Designing a nanobody against MoaD

The target was the molybdenum cofactor biosynthesis protein MoaD from Actinomycetes.

Target sequence: MQIRWFAGAAHAAGVTQEDVEQQQEGTVREVLGRLRPGAVTVLERCSFRADGRGVDADAAWPSQAAVVDVLPPFTGG

Starting nanobody, numbered sequentially along the chain: QLQLVESGGGLVQAGGSMRLSCAASRNIEFYYMGWHRQAPGKQRELVAKILADETDYADSVKGRFTISRDNTKNTVYLQMNSLKVEDTAVYYCAAYIDLDDSYYWGQGTQVTVSS

Here is the predicted structure of the unmutated complex.
């Protein structure tokens, strides 16, 4: 599974993309915050996509997705 | 350090079309990318912006201008259709991150629309 970090989320995470194991324990927010602790605060403002479909931050980790996108607010910029 | 170079500007008649290009010195896939313009005596204004698959436009250009990108070429485009004299400006490519006010700017390309 690939995680893609965009704009200010990438800056906070310290990477633009990374490969991770498909199976992860927890919610989208919990998993991403464990992978990139520096992004925990910015993740509160982000939206998330699994294979292009929007997913809630508190949804279970989308273990069947090929790509997860972390997008900061587009209109808040 | 990210460098941006605009091209494709010039003289065009009203009602005509033009495509601007912005070549980046490295991968731009994960940045906000935008086109801004500055007419003589006016402040620089946002024309269009793109992040991932999301686009947004100034009201004055909606339906006439299209921002797009080709990440394999590290290039952002502005397709400008139905050009008006009031579209005459220097057009600047920009890249930025929403968490701070850091912007990378190109040198600009002149677009002149004649009646």
């Amino acid at each position: 599974m690939q995680i893609r970090w965009f704009a200010g989320a990438a800056h906070a995470a310290g990477v633009t993309q990374e490969d991770v194991e498909q199976q992860q324990e927890g919610t989208v927010r919990e998993v991403l915050g464990r992978l990139r602790p520096g992004a925990v605060t910015v993740l509160e403002r982000c939206s998330f996509r699994a294979d292009g479909r929007g997913v809630d931050a508190d949804a279970a980790w989308p273990s069947q997705a090929a790509v997860v996108d972390v997008l900061p607010p587009f209109t808040g910029g | 350090q990210l460098q941006l170079v605009e091209s494709g500007g010039g003289l065009v008649q009203a009602g005509g079309s033009m495509r601007l290009s912005c070549a980046a010195s490295r991968n731009i896939e994960f940045y906000y990318m935008g086109w801004h313009r500055q007419a003589p005596g006016k402040q620089r204004e946002l024309v269009a912006k793109i992040l991932a698959d999301e686009t947004d436009y100034a009201d004055s250009v909606k339906g006439r201008f299209t921002i797009s990108r080709d990440n394999t070429k590290n290039t952002v485009y502005l397709q400008m259709n139905s050009l008006k004299v009031e579209d005459t400006a220097v057009y600047y490519c920009a890249a930025y991150i929403d968490l701070d006010d850091s912007y990378y700017w190109g040198q600009g390309t002149q677009v002149t629309v004649s009646s």

All structures and binding outcomes here were computed, and none was measured in an experiment.

The first design put aspartate in place of Ile50 in the binder's CDR2 loop and methionine in place of Leu99 in CDR3. The starting nanobody had no reliable position on the target, so neither residue had known contacts. Computed binding was essentially unchanged. The variant's position was also uncertain, and neither substitution was kept.

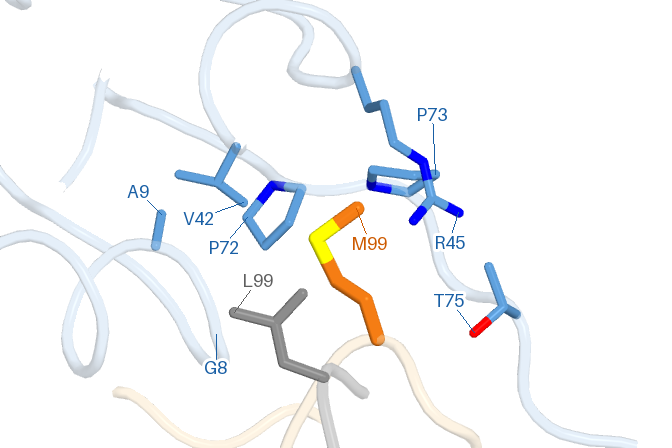
Methionine (orange) in place of binder Leu99 (gray), with target residues in blue, including Gly8, Val42 and Arg45. Only one of the repeated predictions is pictured each time, with dashes for its possible hydrogen bonds; the text counts only contacts that most of the models share.

The next design had only leucine in place of Ile50, whose contacts were still unknown. The calculation was indifferent to it. Exchanging these similar hydrophobic side chains left the complex unresolved, and the starting sequence stayed.

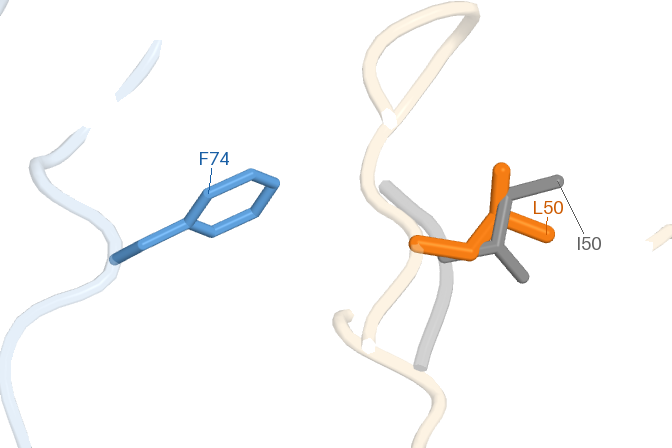
Leucine in place of binder Ile50, with target Phe74.

Glutamine in place of Glu54 altered another CDR2 residue with no assignable contacts. This was predicted to strengthen binding greatly, and it became the best design so far. The binder now took a definite position, with its Gln54 against target Phe74. Glutamine is about the size of glutamate but neutral, so removing a charge beside this hydrophobic ring probably helped.

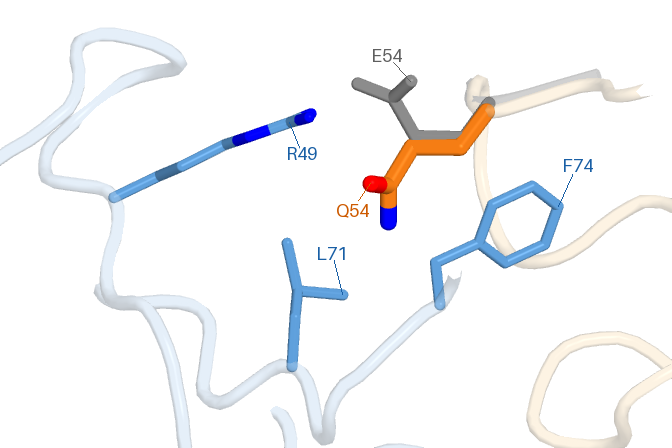
Glutamine in place of binder Glu54, with target Arg49, Leu71 and Phe74.

Phenylalanine in place of Lys49, tryptophan in place of Gln54 and leucine in place of Asp56 came together in CDR2. All three old residues lay against target Phe74, and the lysine also hydrogen-bonded to its backbone. Computed binding went down sharply, and the set was dropped. No dependable complex emerged. Crowding or the loss of the lysine's bond could have been responsible.

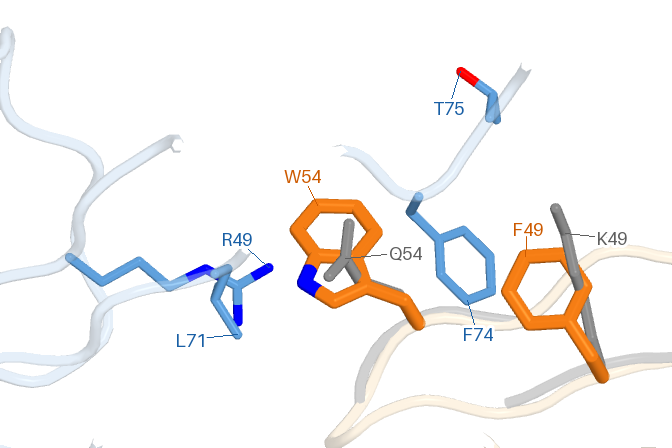
Tryptophan in place of binder Gln54 and phenylalanine in place of Lys49, laid onto the earlier pose, with target Arg49, Leu71, Phe74 and Thr75.

In CDR1, valine went in place of Phe30, which touched target Arg4, Phe6, Thr16 and Gln17 and shared a backbone hydrogen bond with Ala7. The substitution was predicted to weaken binding and was not kept. Valine preserved the backbone bond but no longer reached Arg4 or Gln17. It probably covered too little surface, even though binder Ile97 gained contact with target Ala7.

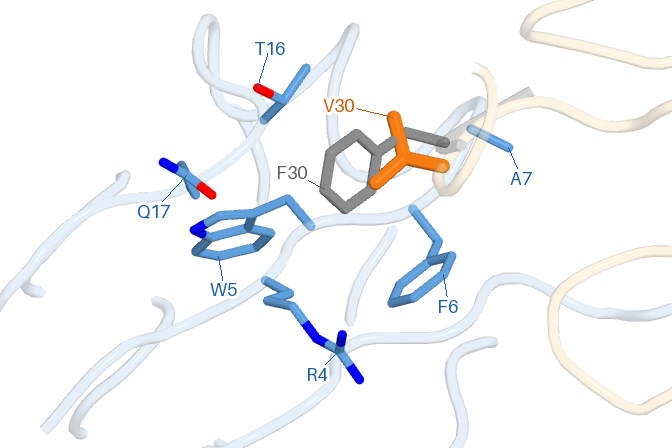
Valine in place of binder Phe30, with target Arg4, Phe6, Thr16 and Gln17.

Another design combined valine in place of Tyr32, arginine in place of Asp56 and proline in place of Leu99. The tyrosine touched target Ala7, Pro72 and Phe74 and hydrogen-bonded to the Pro73 backbone. The aspartate touched Phe74, while the leucine had no consistent partner. The combination was favored by the calculation and became the best design so far.

Of the tyrosine's partners, valine kept only Phe74. Arginine stretched along target Phe74, Thr75 and Gly76, and proline made no lasting contact. Binder Lys49 gained a hydrogen bond to the target's Gly76 backbone, and binder Leu51 and Ile97 reached target Ala7. A better hold on the target's tail may have helped, but no single substitution could be credited.

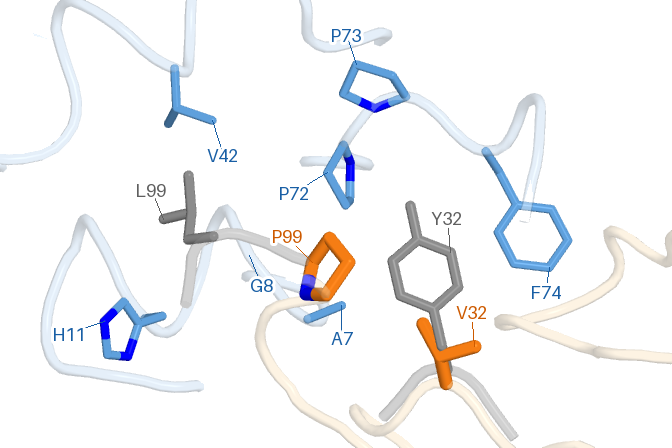
Valine in place of binder Tyr32 and proline in place of Leu99, with target Ala7, Pro72, Pro73 and Phe74.

Threonine in place of Leu51 was paired with tyrosine in place of Asp101. The leucine nestled among target Phe6, Ala7, Pro72 and Phe74, whereas the aspartate only grazed His11. The pair was predicted to be highly damaging and was discarded. The binder could no longer be placed reliably, plausibly because small, polar threonine suited that hydrophobic patch poorly, although tyrosine may have contributed.

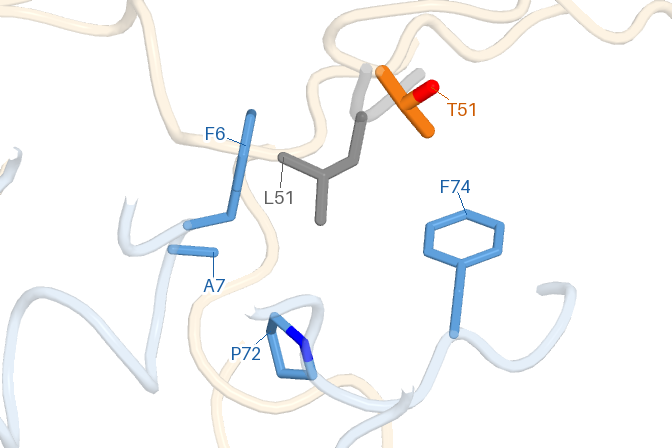
Threonine in place of binder Leu51, with target Phe6, Ala7, Pro72 and Phe74.

Next came leucine in place of Phe30 and alanine in place of Asp101, changing the ring that met target Arg4, Phe6, Thr16 and Gln17 and the acid that brushed His11. Computed binding went down, so neither was retained. Leucine missed Arg4, and alanine had no stable contact. Binder Leu46 gained target Gly77, but binder Lys49 lost target Gly76 and binder Ile97 lost target His11. As with valine, the missing ring was a likely contributor.

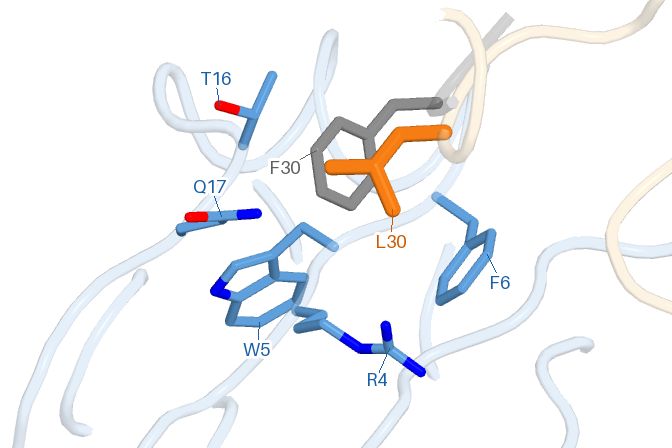
Leucine in place of binder Phe30, with target Arg4, Phe6, Thr16 and Gln17.

Tyrosine in place of Gln54, which rested on target Phe74, was tried alone. The calculation strongly disfavored it, and glutamine stayed. Tyrosine touched target Arg49 and Leu71 as well as Phe74, but binder Lys49 lost its bond to target Gly76, and binder Ile97 and Asp98 left target His11. The bulky ring may have gained local contact by displacing the rest of the binder.

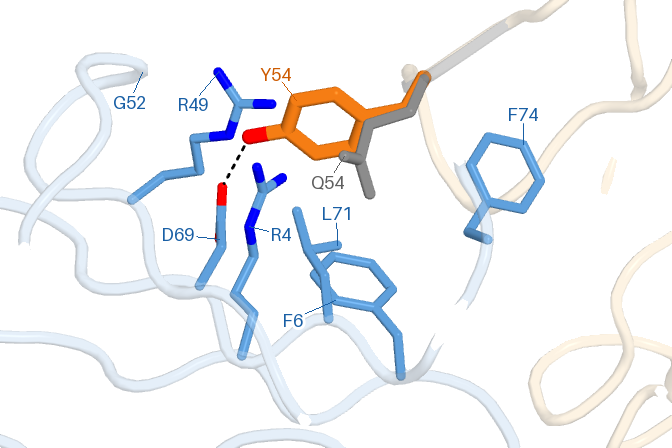
Tyrosine in place of binder Gln54, with the old binder laid onto the new pose, beside target Arg49, Leu71 and Phe74.

The following design carried glycine in place of Phe30, isoleucine in place of Val32 and glutamine in place of Arg56. The phenylalanine covered the patch around target Phe6, the valine touched Phe74, and the arginine ran from Phe74 to Gly76. Binding was predicted to weaken greatly, and all three were rejected. The complex became uncertain, perhaps because glycine removed the ring and loosened CDR1, though the effects were inseparable.

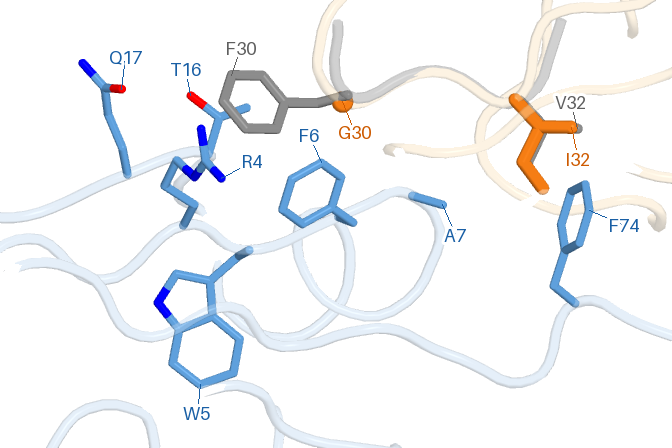
Glycine in place of binder Phe30 and isoleucine in place of Val32, with target Arg4, Phe6, Gln17 and Phe74.

Methionine in place of Gln54 was combined with leucine in place of Ile97. The glutamine touched target Phe74, while the isoleucine touched target Ala7 and His11 and shared a backbone hydrogen bond with Gly8. The pair was predicted to be advantageous, giving a new best design so far. Methionine reached both Leu71 and Phe74 on the target. Leucine kept Ala7 and the Gly8 bond but lost His11, and binder Leu46 gained target Gly77. Flexible, nonpolar methionine may have fitted where rigid tyrosine could not, though its contribution was not isolated.

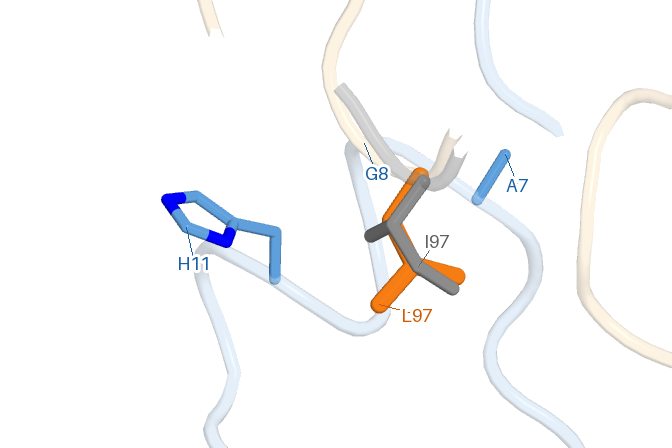
Leucine in place of binder Ile97, with target Ala7, Gly8 and His11.

Glutamate in place of Met54 and valine in place of Leu97 then altered the residues meeting target Leu71 and Phe74, and Ala7 and Gly8, respectively. Computed binding fell steeply, and neither was kept. Glutamate retained Phe74 and formed a salt bridge with target Arg49, but lost Leu71. Valine preserved leucine's contacts, while binder Asp98 lost target His11. Given the earlier result with glutamate here, the salt bridge probably failed to repay the cost of partly burying a charge.

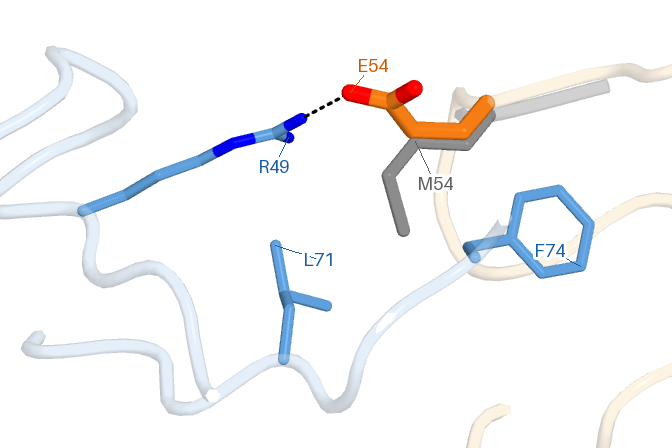
Glutamate in place of binder Met54, with target Arg49, Leu71 and Phe74.

Methionine in place of Thr55 changed a CDR2 residue that only skimmed target Phe74. It was predicted to be tolerated, without clear gain, so threonine remained. Methionine made equally faint contact, suggesting that this side chain lay at the margin of the interface.

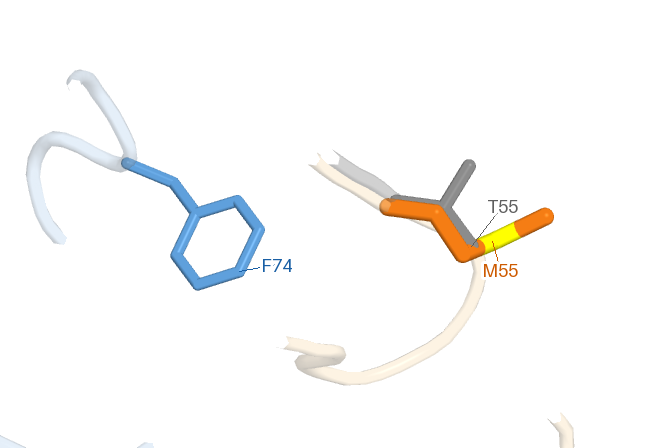
Methionine in place of binder Thr55, with target Phe74.

Tyrosine in place of Phe30 came with tyrosine in place of Asp98. The phenylalanine lay across the target's Phe6 patch, and the aspartate against target His11. This design was heavily disfavored by the calculation and was set aside. Binder Tyr30 kept most of the old contacts and hydrogen-bonded to target Gln17, while binder Tyr98 scarcely reached His11. These modest changes did not readily explain so large a drop.

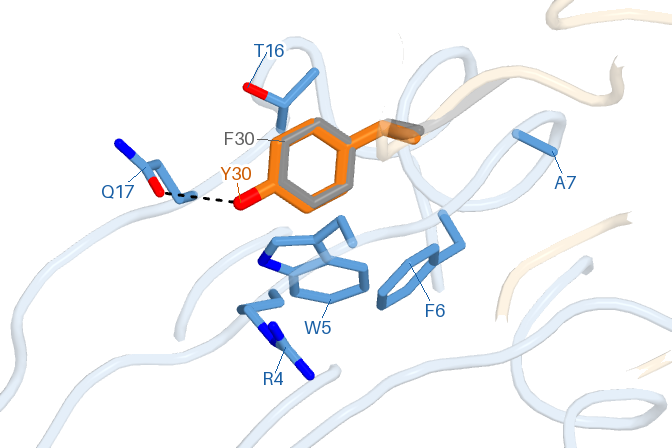
Tyrosine in place of binder Phe30, with target Arg4, Phe6, Thr16 and Gln17.

Alanine in place of Leu97 shortened the CDR3 residue that touched target Ala7 and hydrogen-bonded to Gly8. This was predicted to weaken binding, so leucine stayed. Both contacts survived, but binder Asp98 lost target His11. The larger side chain may have helped hold the loop in position.

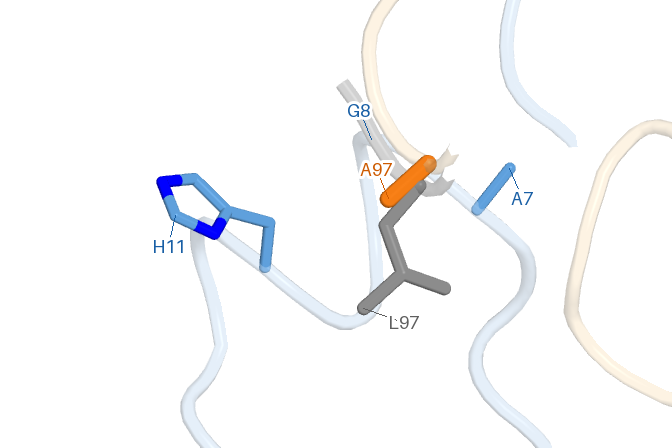
Alanine in place of binder Leu97, with target Ala7, Gly8 and His11.

Aspartate in place of Phe30, glutamate in place of Leu51 and glutamate in place of Leu97 were tried together. All three old residues met target Ala7, and the first two also lay against Phe6. Computed binding dropped markedly, and the design was discarded. No credible placement remained, probably because acidic side chains give up their surrounding water poorly against a largely nonpolar surface.

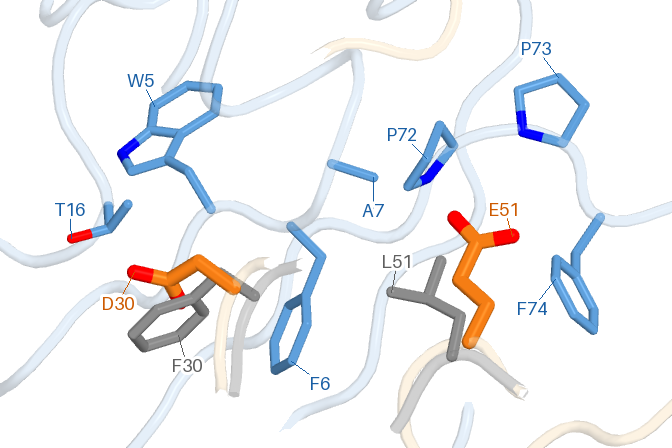
Aspartate in place of binder Phe30 and glutamate in place of Leu51, laid onto the earlier pose, with target Phe6, Ala7, Pro72 and Phe74.

The best design overall was predicted to bind far more strongly than the start. It carried valine in place of Tyr32, methionine in place of Glu54, arginine in place of Asp56, leucine in place of Ile97 and proline in place of Leu99.

Final sequence: QLQLVESGGGLVQAGGSMRLSCAASRNIEFYVMGWHRQAPGKQRELVAKILADMTRYADSVKGRFTISRDNTKNTVYLQMNSLKVEDTAVYYCAAYLDPDDSYYWGQGTQVTVSS

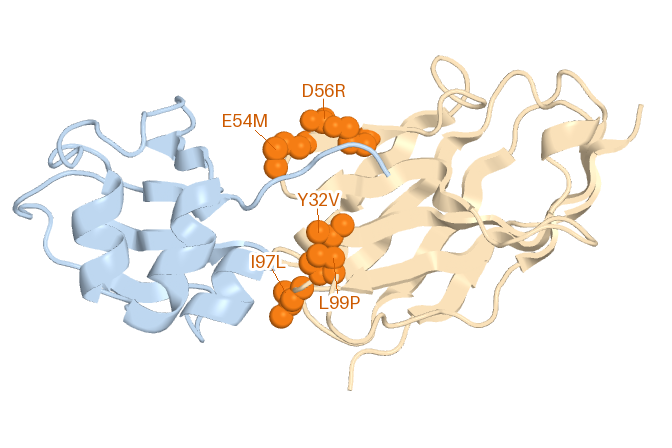
The whole final complex, with the target pale blue, the binder pale orange and side chains that differ from the start as orange spheres.

Against MoaD, the predictions favored hydrophobic cover for target Phe6, Ala7, Leu71, Pro72 and Phe74. On the binder, that meant phenylalanine at position 30, leucine at 51, a flexible, uncharged side chain such as methionine or glutamine at 54, and a large aliphatic one at 97. Polar contacts surrounded this core in the final model. Binder Glu29 and Asp53 formed salt bridges with target Arg4 and Arg49, respectively, binder Lys49 and Arg56 hydrogen-bonded to the backbone of the target's tail, and binder Asp98 lay against target His11. The predictions argued against shrinking binder residues 30 or 97, placing an acid or a bulky ring at 54, or bringing several charges into the core.